# Nanobody edits against a dinitrogenase iron-molybdenum cofactor biosynthesis domain-containing protein

Target sequence: MTMKIAVASQNRKEVTGHTGRCRKFWIYRVEHESVTGKEILELTKEQSFHETSRLEPTPLDDINVLICGGIGDGLARRLAEKNIKVLVTKMIEPDLAIEAFLKGTLKTEPIEHHEHKH

Starting nanobody binder, numbered sequentially along the chain: QVQLVESGGGLVQAGGSLRLSCAASGRTSDLLTMGWFRQAPGKEREFVAAIQLIFGRTYYADSVKGRFTISRDNAKNTVYLQMNSLKPEDTAVYYCAASKSYDGDREGVGSYDYWGQGTQVTVSS

Backbone model:
Amino acid sequence: MTMKIAVASQNRKEVTGHTGRCRKFWIYRVEHESVTGKEILELTKEQSFHETSRLEPTPLDDINVLICGGIGDGLARRLAEKNIKVLVTKMIEPDLAIEAFLKGTLKTEPIEHHEHKH
Amino acid sequence: QVQLVESGGGLVQAGGSLRLSCAASGRTSDLLTMGWFRQAPGKEREFVAAIQLIFGRTYYADSVKGRFTISRDNAKNTVYLQMNSLKPEDTAVYYCAASKSYDGDREGVGSYDYWGQGTQVTVSS
Repeated sequence: MTMKIAVASQNRKEVTGHTGRCRKFWIYRVEHESVTGKEILELTKEQSFHETSRLEPTPLDDINVLICGGIGDGLARRLAEKNIKVLVTKMIEPDLAIEAFLKGTLKTEPIEHHEHKH
Repeated sequence: QVQLVESGGGLVQAGGSLRLSCAASGRTSDLLTMGWFRQAPGKEREFVAAIQLIFGRTYYADSVKGRFTISRDNAKNTVYLQMNSLKPEDTAVYYCAASKSYDGDREGVGSYDYWGQGTQVTVSS
């Protein structure tokens, strides 16, 4: 099984808690539960989740998992519609978060959803 | 809110096979683990098997290893328990469970947020 896992990391050192305005993401390629590649993806300001609608393509549309320090309910639903799993963590270092994720030990915070009125 | 509905239980002779299904509906996008527990009369609910929904990593109780297989159909939000080489001691109500947690004790009842109503499996001698 192969996957792409994005970690929101605006300063490239720490997991970012404000995913909607984050423009820098570490992209980890994973094969058979091992990391096989790591690269930085930088969105333009116009490509950020804050500046795009749910209908606009983004360079992150092909990831399987997003790891972040925080995410708004609306963005979480947008990503779920694209079959992207979101994990919110208090872990600070992206490599350690990926390591814990691959071992099945990453501690995550629930994404709370309210009954939504449309 | 997530609802879990089990099916596939029934009466079978020892040595036979059954396949249980658990369909999840509602806000299923937050689910990260699904599993099966069972409860025989007069006993505590016990862990049978679990599957992690991202990687598909599987976990089994020692008493069912090699005989039972848990799997998932991602398109249908459904998990399955294929039960082979059934024994009378496998007789129980089987419950599907689901969790929003990625980590934790997959064998503990307290680690699961949602539960089905259960399906009876009866294995005759």

All structures and effects described here were computed, not measured.

## Leucine 32 to asparagine and tyrosine 102 to phenylalanine

This candidate was predicted to be neutral, so the starting design remained the running best. In the binder's CDR1, Asn32 traded leucine's packing against target Leu87 for a hydrogen bond to target Lys85. In CDR3, Phe102 lacked tyrosine's hydroxyl and lost the hydrogen bond to the target's Phe101 backbone, but kept its packing and reached target Leu87, which binder Ile54 no longer touched. Gains and losses may have cancelled.

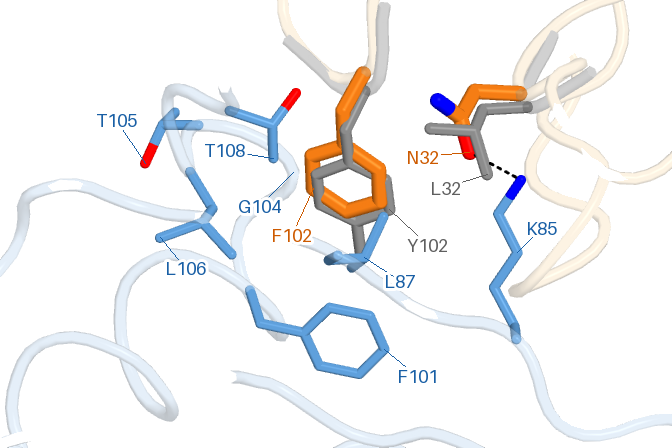
Tyrosine 102 to phenylalanine and leucine 32 to asparagine near target Lys85, Leu87 and Phe101, with old side chains gray, new ones orange and target residues blue. These views use one predicted model apiece and draw its polar contacts as dashes; the discussion ignores those that don't recur across predictions.

## Aspartate 30 to arginine and aspartate 103 to proline

The modelled interaction became much weaker, and both edits were discarded. Binder Asp30 had hydrogen-bonded to target His113, while Asp103 had lain along the target's Thr105–Lys107 loop, forming a salt bridge with Lys107. The candidate could not be placed reliably, so charge reversal in CDR1 and proline's constraint on the CDR3 backbone remained only possible explanations.

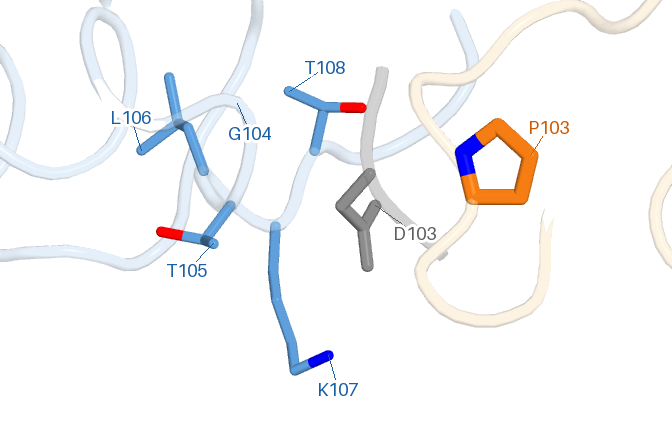
Aspartate 103 to proline, overlaid on the earlier pose beside target Gly104–Thr108.

## Phenylalanine 55 to leucine and aspartate 103 to asparagine

Together these edits were predicted to be beneficial, and the candidate became the running best. In CDR2, the smaller Leu55 kept the hydrophobic contacts with target Met3, Phe101 and Leu102 but no longer touched the acidic Glu33. Uncharged Asn103 gave up the salt bridge and hydrogen-bonded to the target's Thr105 backbone. Binder Tyr102 gained contacts with target Leu87 and Thr108, and binder Arg57 with target Lys103. Neither edit could be credited alone.

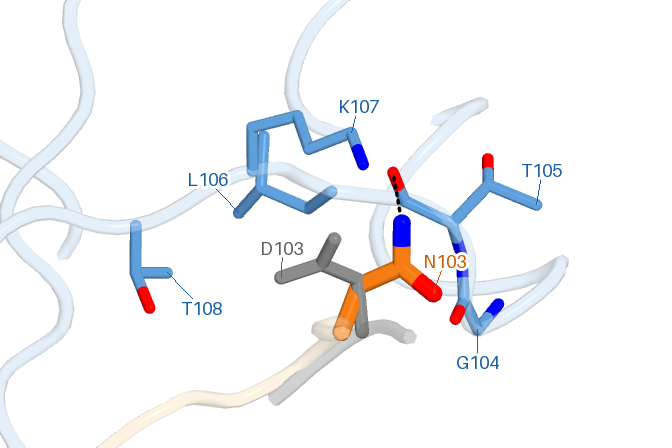
Aspartate 103 to asparagine beside target Gly104–Thr108.

## Leucine 31 to isoleucine and tyrosine 59 to histidine

The modelled interaction was essentially unchanged, and neither edit was kept. Binder position 31 bonded to target Lys85 through its backbone, which isoleucine did equally well. Binder Tyr59 had only grazed target Gly104, and histidine made no lasting contact. Binder Arg106 also lost its hydrogen bond to the Gly104 backbone, apparently at little cost.

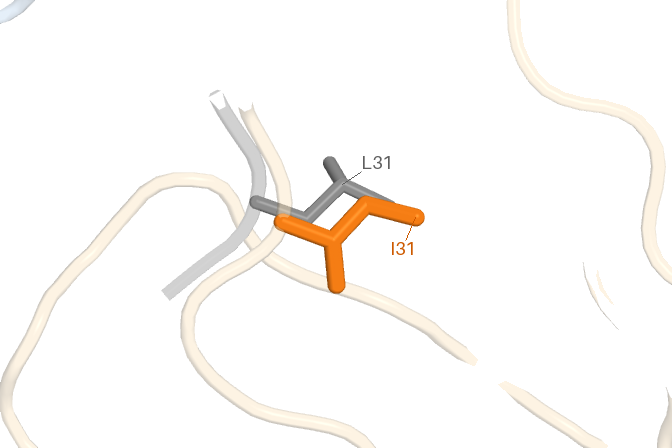
Leucine 31 to isoleucine, with no target residue near enough to draw.

## Tyrosine 102 to serine and asparagine 103 to glutamine

This pair was predicted to be strongly deleterious and was dropped. Binder Tyr102 had contacted target Leu87, Phe101, Gly104, Leu106 and Thr108, a surface that serine is too small to cover. Glutamine also lengthened the side chain that had bonded to target Thr105. Loss of the ring was a plausible cause, although no dependable pose emerged to support it.

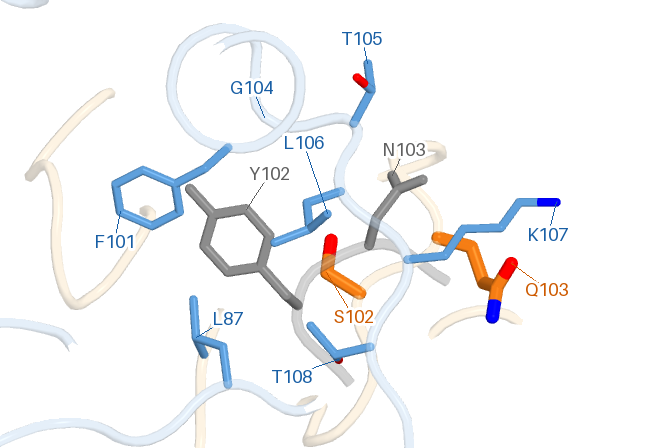
Tyrosine 102 to serine and asparagine 103 to glutamine near target Leu87, Phe101 and Gly104–Thr108.

## Threonine 28 to isoleucine and asparagine 103 to aspartate

The predicted effect was neutral, leaving the running best in place. Either residue at binder position 28 merely brushed target Lys85. Asp103 recovered the salt bridge with target Lys107 but lost the hydrogen bond to Thr105, and binder Tyr102 lost its contacts with target Thr108. Aspartate and asparagine thus seemed comparable, hinting that Leu55 had contributed to the earlier gain.

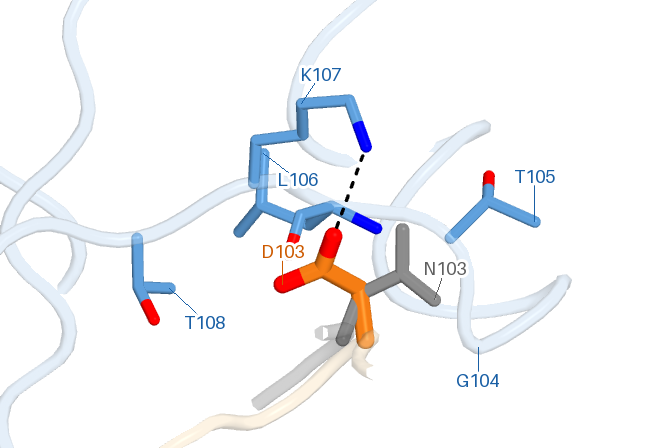
Asparagine 103 to aspartate beside target Gly104–Thr108.

## Arginine 57 to tryptophan and asparagine 103 to tyrosine

A far weaker modelled interaction ruled out this candidate. Binder Arg57 had rested against target Lys103, and binder Asn103 against target Thr105 and Leu106. Two bulky rings may have been hard to accommodate along this loop, but without a credible pose neither could be singled out.

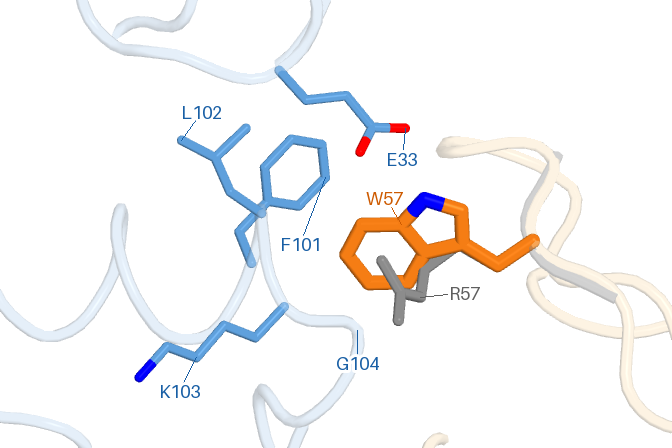
Arginine 57 to tryptophan, overlaid on the earlier pose near target Glu33 and Phe101–Gly104.

## Arginine 57 to serine and asparagine 103 to arginine

The modelled interaction weakened, and the edits were not retained. The binder adopted a different pose, in which Ser57 had left target Lys103 and only skimmed Met1. Binder Arg103 lay away from target Thr105 and Leu106, forming a salt bridge with Glu99 and hydrogen bonds to the backbones of Glu33 and Leu102. These new contacts apparently did not make up for the original arrangement.

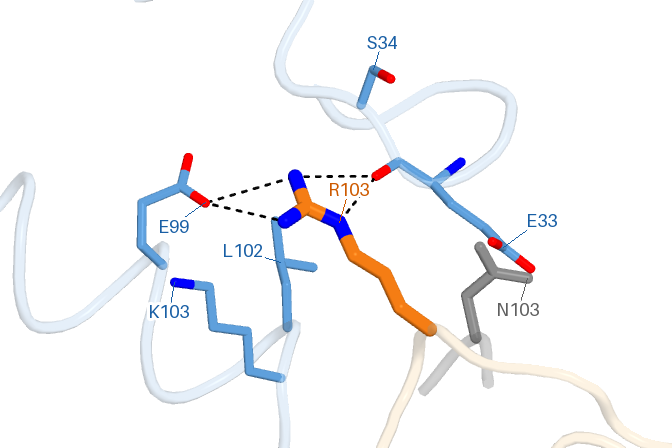
Asparagine 103 to arginine near target Glu33, Glu99 and Leu102, with the old binder overlaid on the new pose.

## Isoleucine 54 to leucine and asparagine 103 to histidine

These edits were predicted to be deleterious, so the running best stood. Binder Leu54 kept isoleucine's contacts with target Lys85, Leu87 and Phe101 and added Val65. Binder His103 exchanged the hydrogen bond to target Thr105 for bonds to the Leu106 and Thr108 backbones. The contacts offered no clear explanation for the decline.

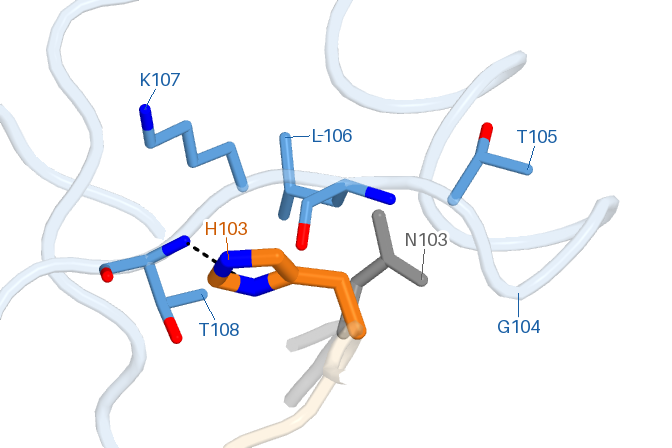
Asparagine 103 to histidine beside target Gly104–Thr108.

## Aspartate 30 to threonine and tyrosine 102 to phenylalanine

The candidate gave a weaker modelled interaction and was set aside. Binder Thr30 lost aspartate's hold on target His113, while Phe102 kept its packing but lost the hydrogen bonds to target Phe101 and Thr108. Binder Arg27 and Leu55 also stopped packing against target His113 and Met3, respectively. Because Phe102 had appeared in a neutral candidate, the missing hydroxyl alone might not explain this result.

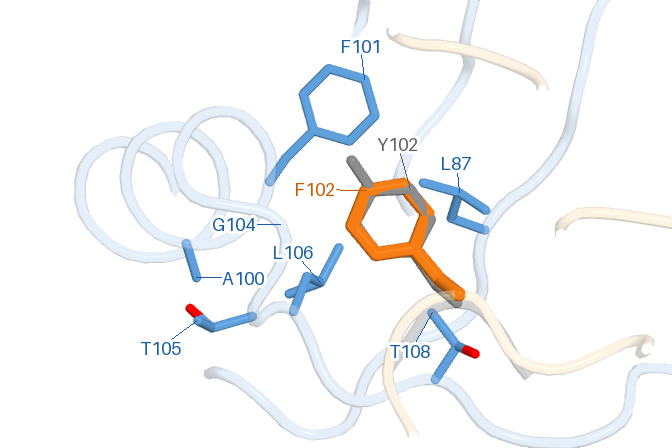
Tyrosine 102 to phenylalanine near target Leu87, Phe101, Leu106 and Thr108.

## Arginine 27 to glutamate and tyrosine 102 to leucine

The prediction was strongly deleterious, and neither edit was carried forward. Binder Arg27 had formed a salt bridge with target Asp73 and a hydrogen bond to His113, despite lying near the like-charged Arg77. Glutamate made no persistent contact. Binder Leu102 still touched target Leu87 and Phe101 but lost Gly104, Leu106 and Thr108, and neighbouring Asn103 released target Thr105. Both CDR1 and CDR3 had lost contacts, and either could have mattered.

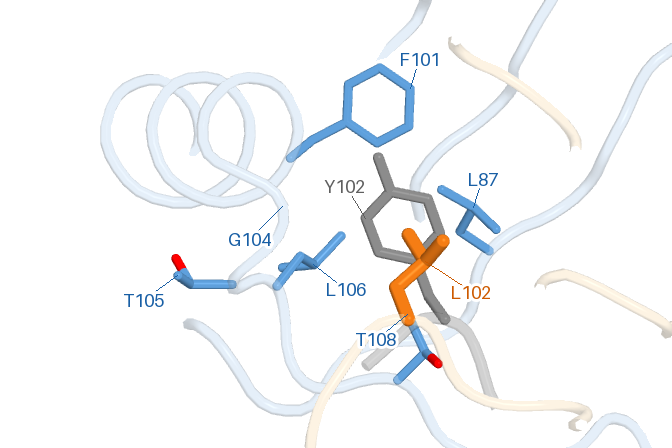
Tyrosine 102 to leucine near target Leu87, Phe101, Leu106 and Thr108.

## Serine 29 to aspartate and leucine 31 to isoleucine

The modelled interaction held about level, and the running best was unchanged. Both binder positions lost their backbone hydrogen bonds to target Lys85. Asp29 instead rested against target Ala80, and Ile31 stayed only marginally in touch with Lys85. This suggested that those bonds contributed little or were readily replaced.

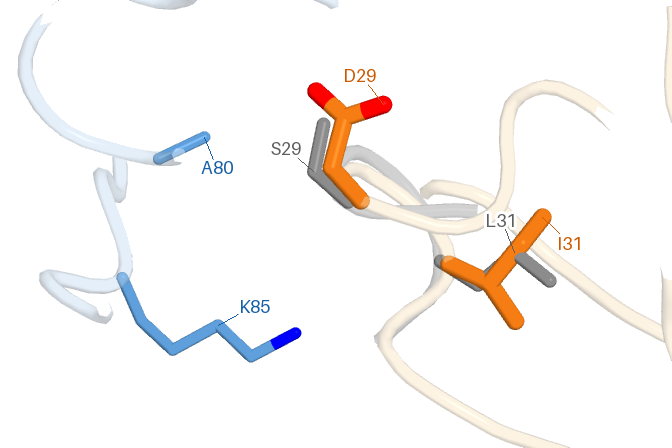
Serine 29 to aspartate and leucine 31 to isoleucine near target Ala80 and Lys85.

## Leucine 55 to valine and arginine 57 to leucine

The modelled interaction weakened sharply, and the pair was rejected. Shorter, branched valine may have failed to reach target Met3, Phe101 and Leu102 as binder Leu55 had, while Leu57 offered no polar group beside target Lys103. The placement was too uncertain to test either idea.

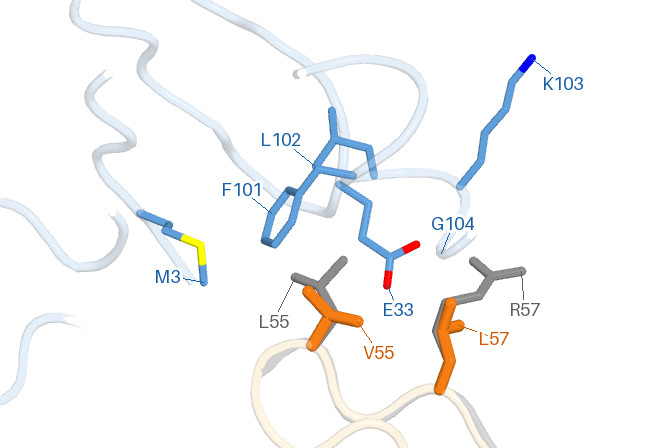
Leucine 55 to valine and arginine 57 to leucine, overlaid on the earlier pose near target Met3 and Phe101–Gly104.

## Arginine 57 to tyrosine and arginine 106 to alanine

The modelled interaction grew stronger, making this candidate the running best. Binder Tyr57 lay across target Leu102, Lys103 and Gly104 and hydrogen-bonded to the Leu102 backbone. An uncharged ring with a hydroxyl may suit this exposed backbone better than a positive charge beside lysine. Binder Ala106 lost arginine's bond to the target's Gly104 backbone, but binder Gln52 formed one instead.

Elsewhere, binder Arg27 shifted its packing from target His113 to Arg77, and Leu32 gained target Thr108. Binder Asp30 lost its bond to target His113, and Tyr102 left target Leu87. The two edits' contributions were not separated.

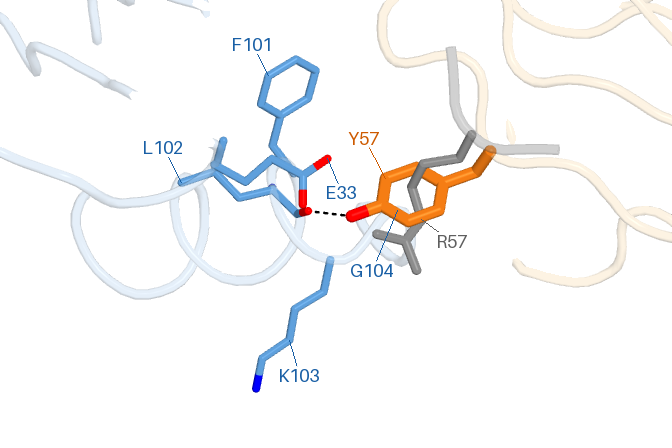
Arginine 57 to tyrosine near target Glu33 and Phe101–Gly104.

## Leucine 32 to asparagine and isoleucine 54 to alanine

This combination was predicted to be highly deleterious and was not adopted. Binder Leu32 had covered target Leu87 and Thr108, and binder Ile54 had covered target Lys85, Leu87 and Phe101. No reliable pose was found. Since Asn32 had earlier featured in a neutral candidate, the likelier cause was shortening Ile54 or removing both hydrophobic partners of Leu87 at once.

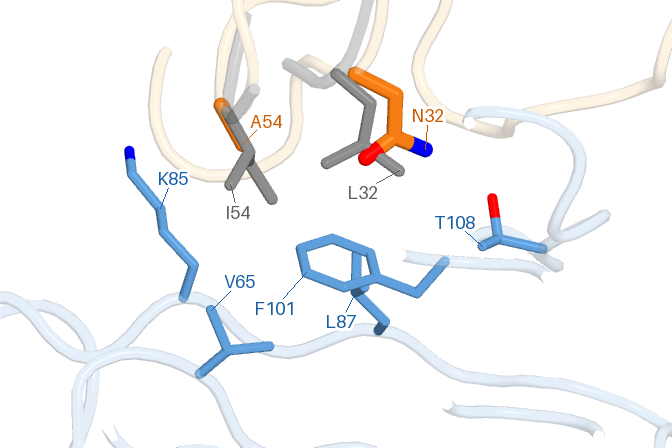
Isoleucine 54 to alanine and leucine 32 to asparagine, overlaid on the earlier pose near target Lys85, Leu87 and Phe101.

## The final design and what the predictions favor

Best design overall: QVQLVESGGGLVQAGGSLRLSCAASGRTSDLLTMGWFRQAPGKEREFVAAIQLILGYTYYADSVKGRFTISRDNAKNTVYLQMNSLKPEDTAVYYCAASKSYNGDAEGVGSYDYWGQGTQVTVSS

It carried phenylalanine 55 to leucine, arginine 57 to tyrosine, aspartate 103 to asparagine and arginine 106 to alanine. Its modelled interaction was much stronger than the starting design's, with moderate confidence in the interface.

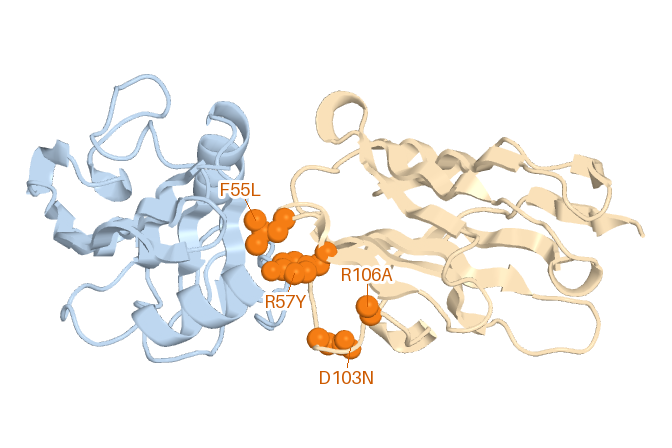
The whole final complex, with the target pale blue, the binder pale orange and side chains differing from the start as orange spheres.

The predictions favored covering target Met3, Leu87, Phe101 and Leu102 with substantial aliphatic side chains, supplied by binder Leu32, Ile54 and Leu55. Along the target's Leu102–Thr108 stretch, they favored uncharged residues that both pack and hydrogen-bond. Binder Tyr57 and Gln52 bonded to the target backbone, and Tyr102 rested on target Thr105 while pairing backbones with Thr108. At the edges, binder Arg27 provided a positive partner for target Asp73, and Ser101 lay against target Glu109 and Pro110. Binder position 103 did best as asparagine or aspartate, whereas positions 28, 29, 31 and 59 tolerated the changes tried.

Because edits came in pairs, what to avoid remained an inference. The predictions disfavored candidates that shortened binder Ile54 or Leu55, removed the ring at 102, reversed the charge at 27 or 30, or placed proline or a larger side chain at 103.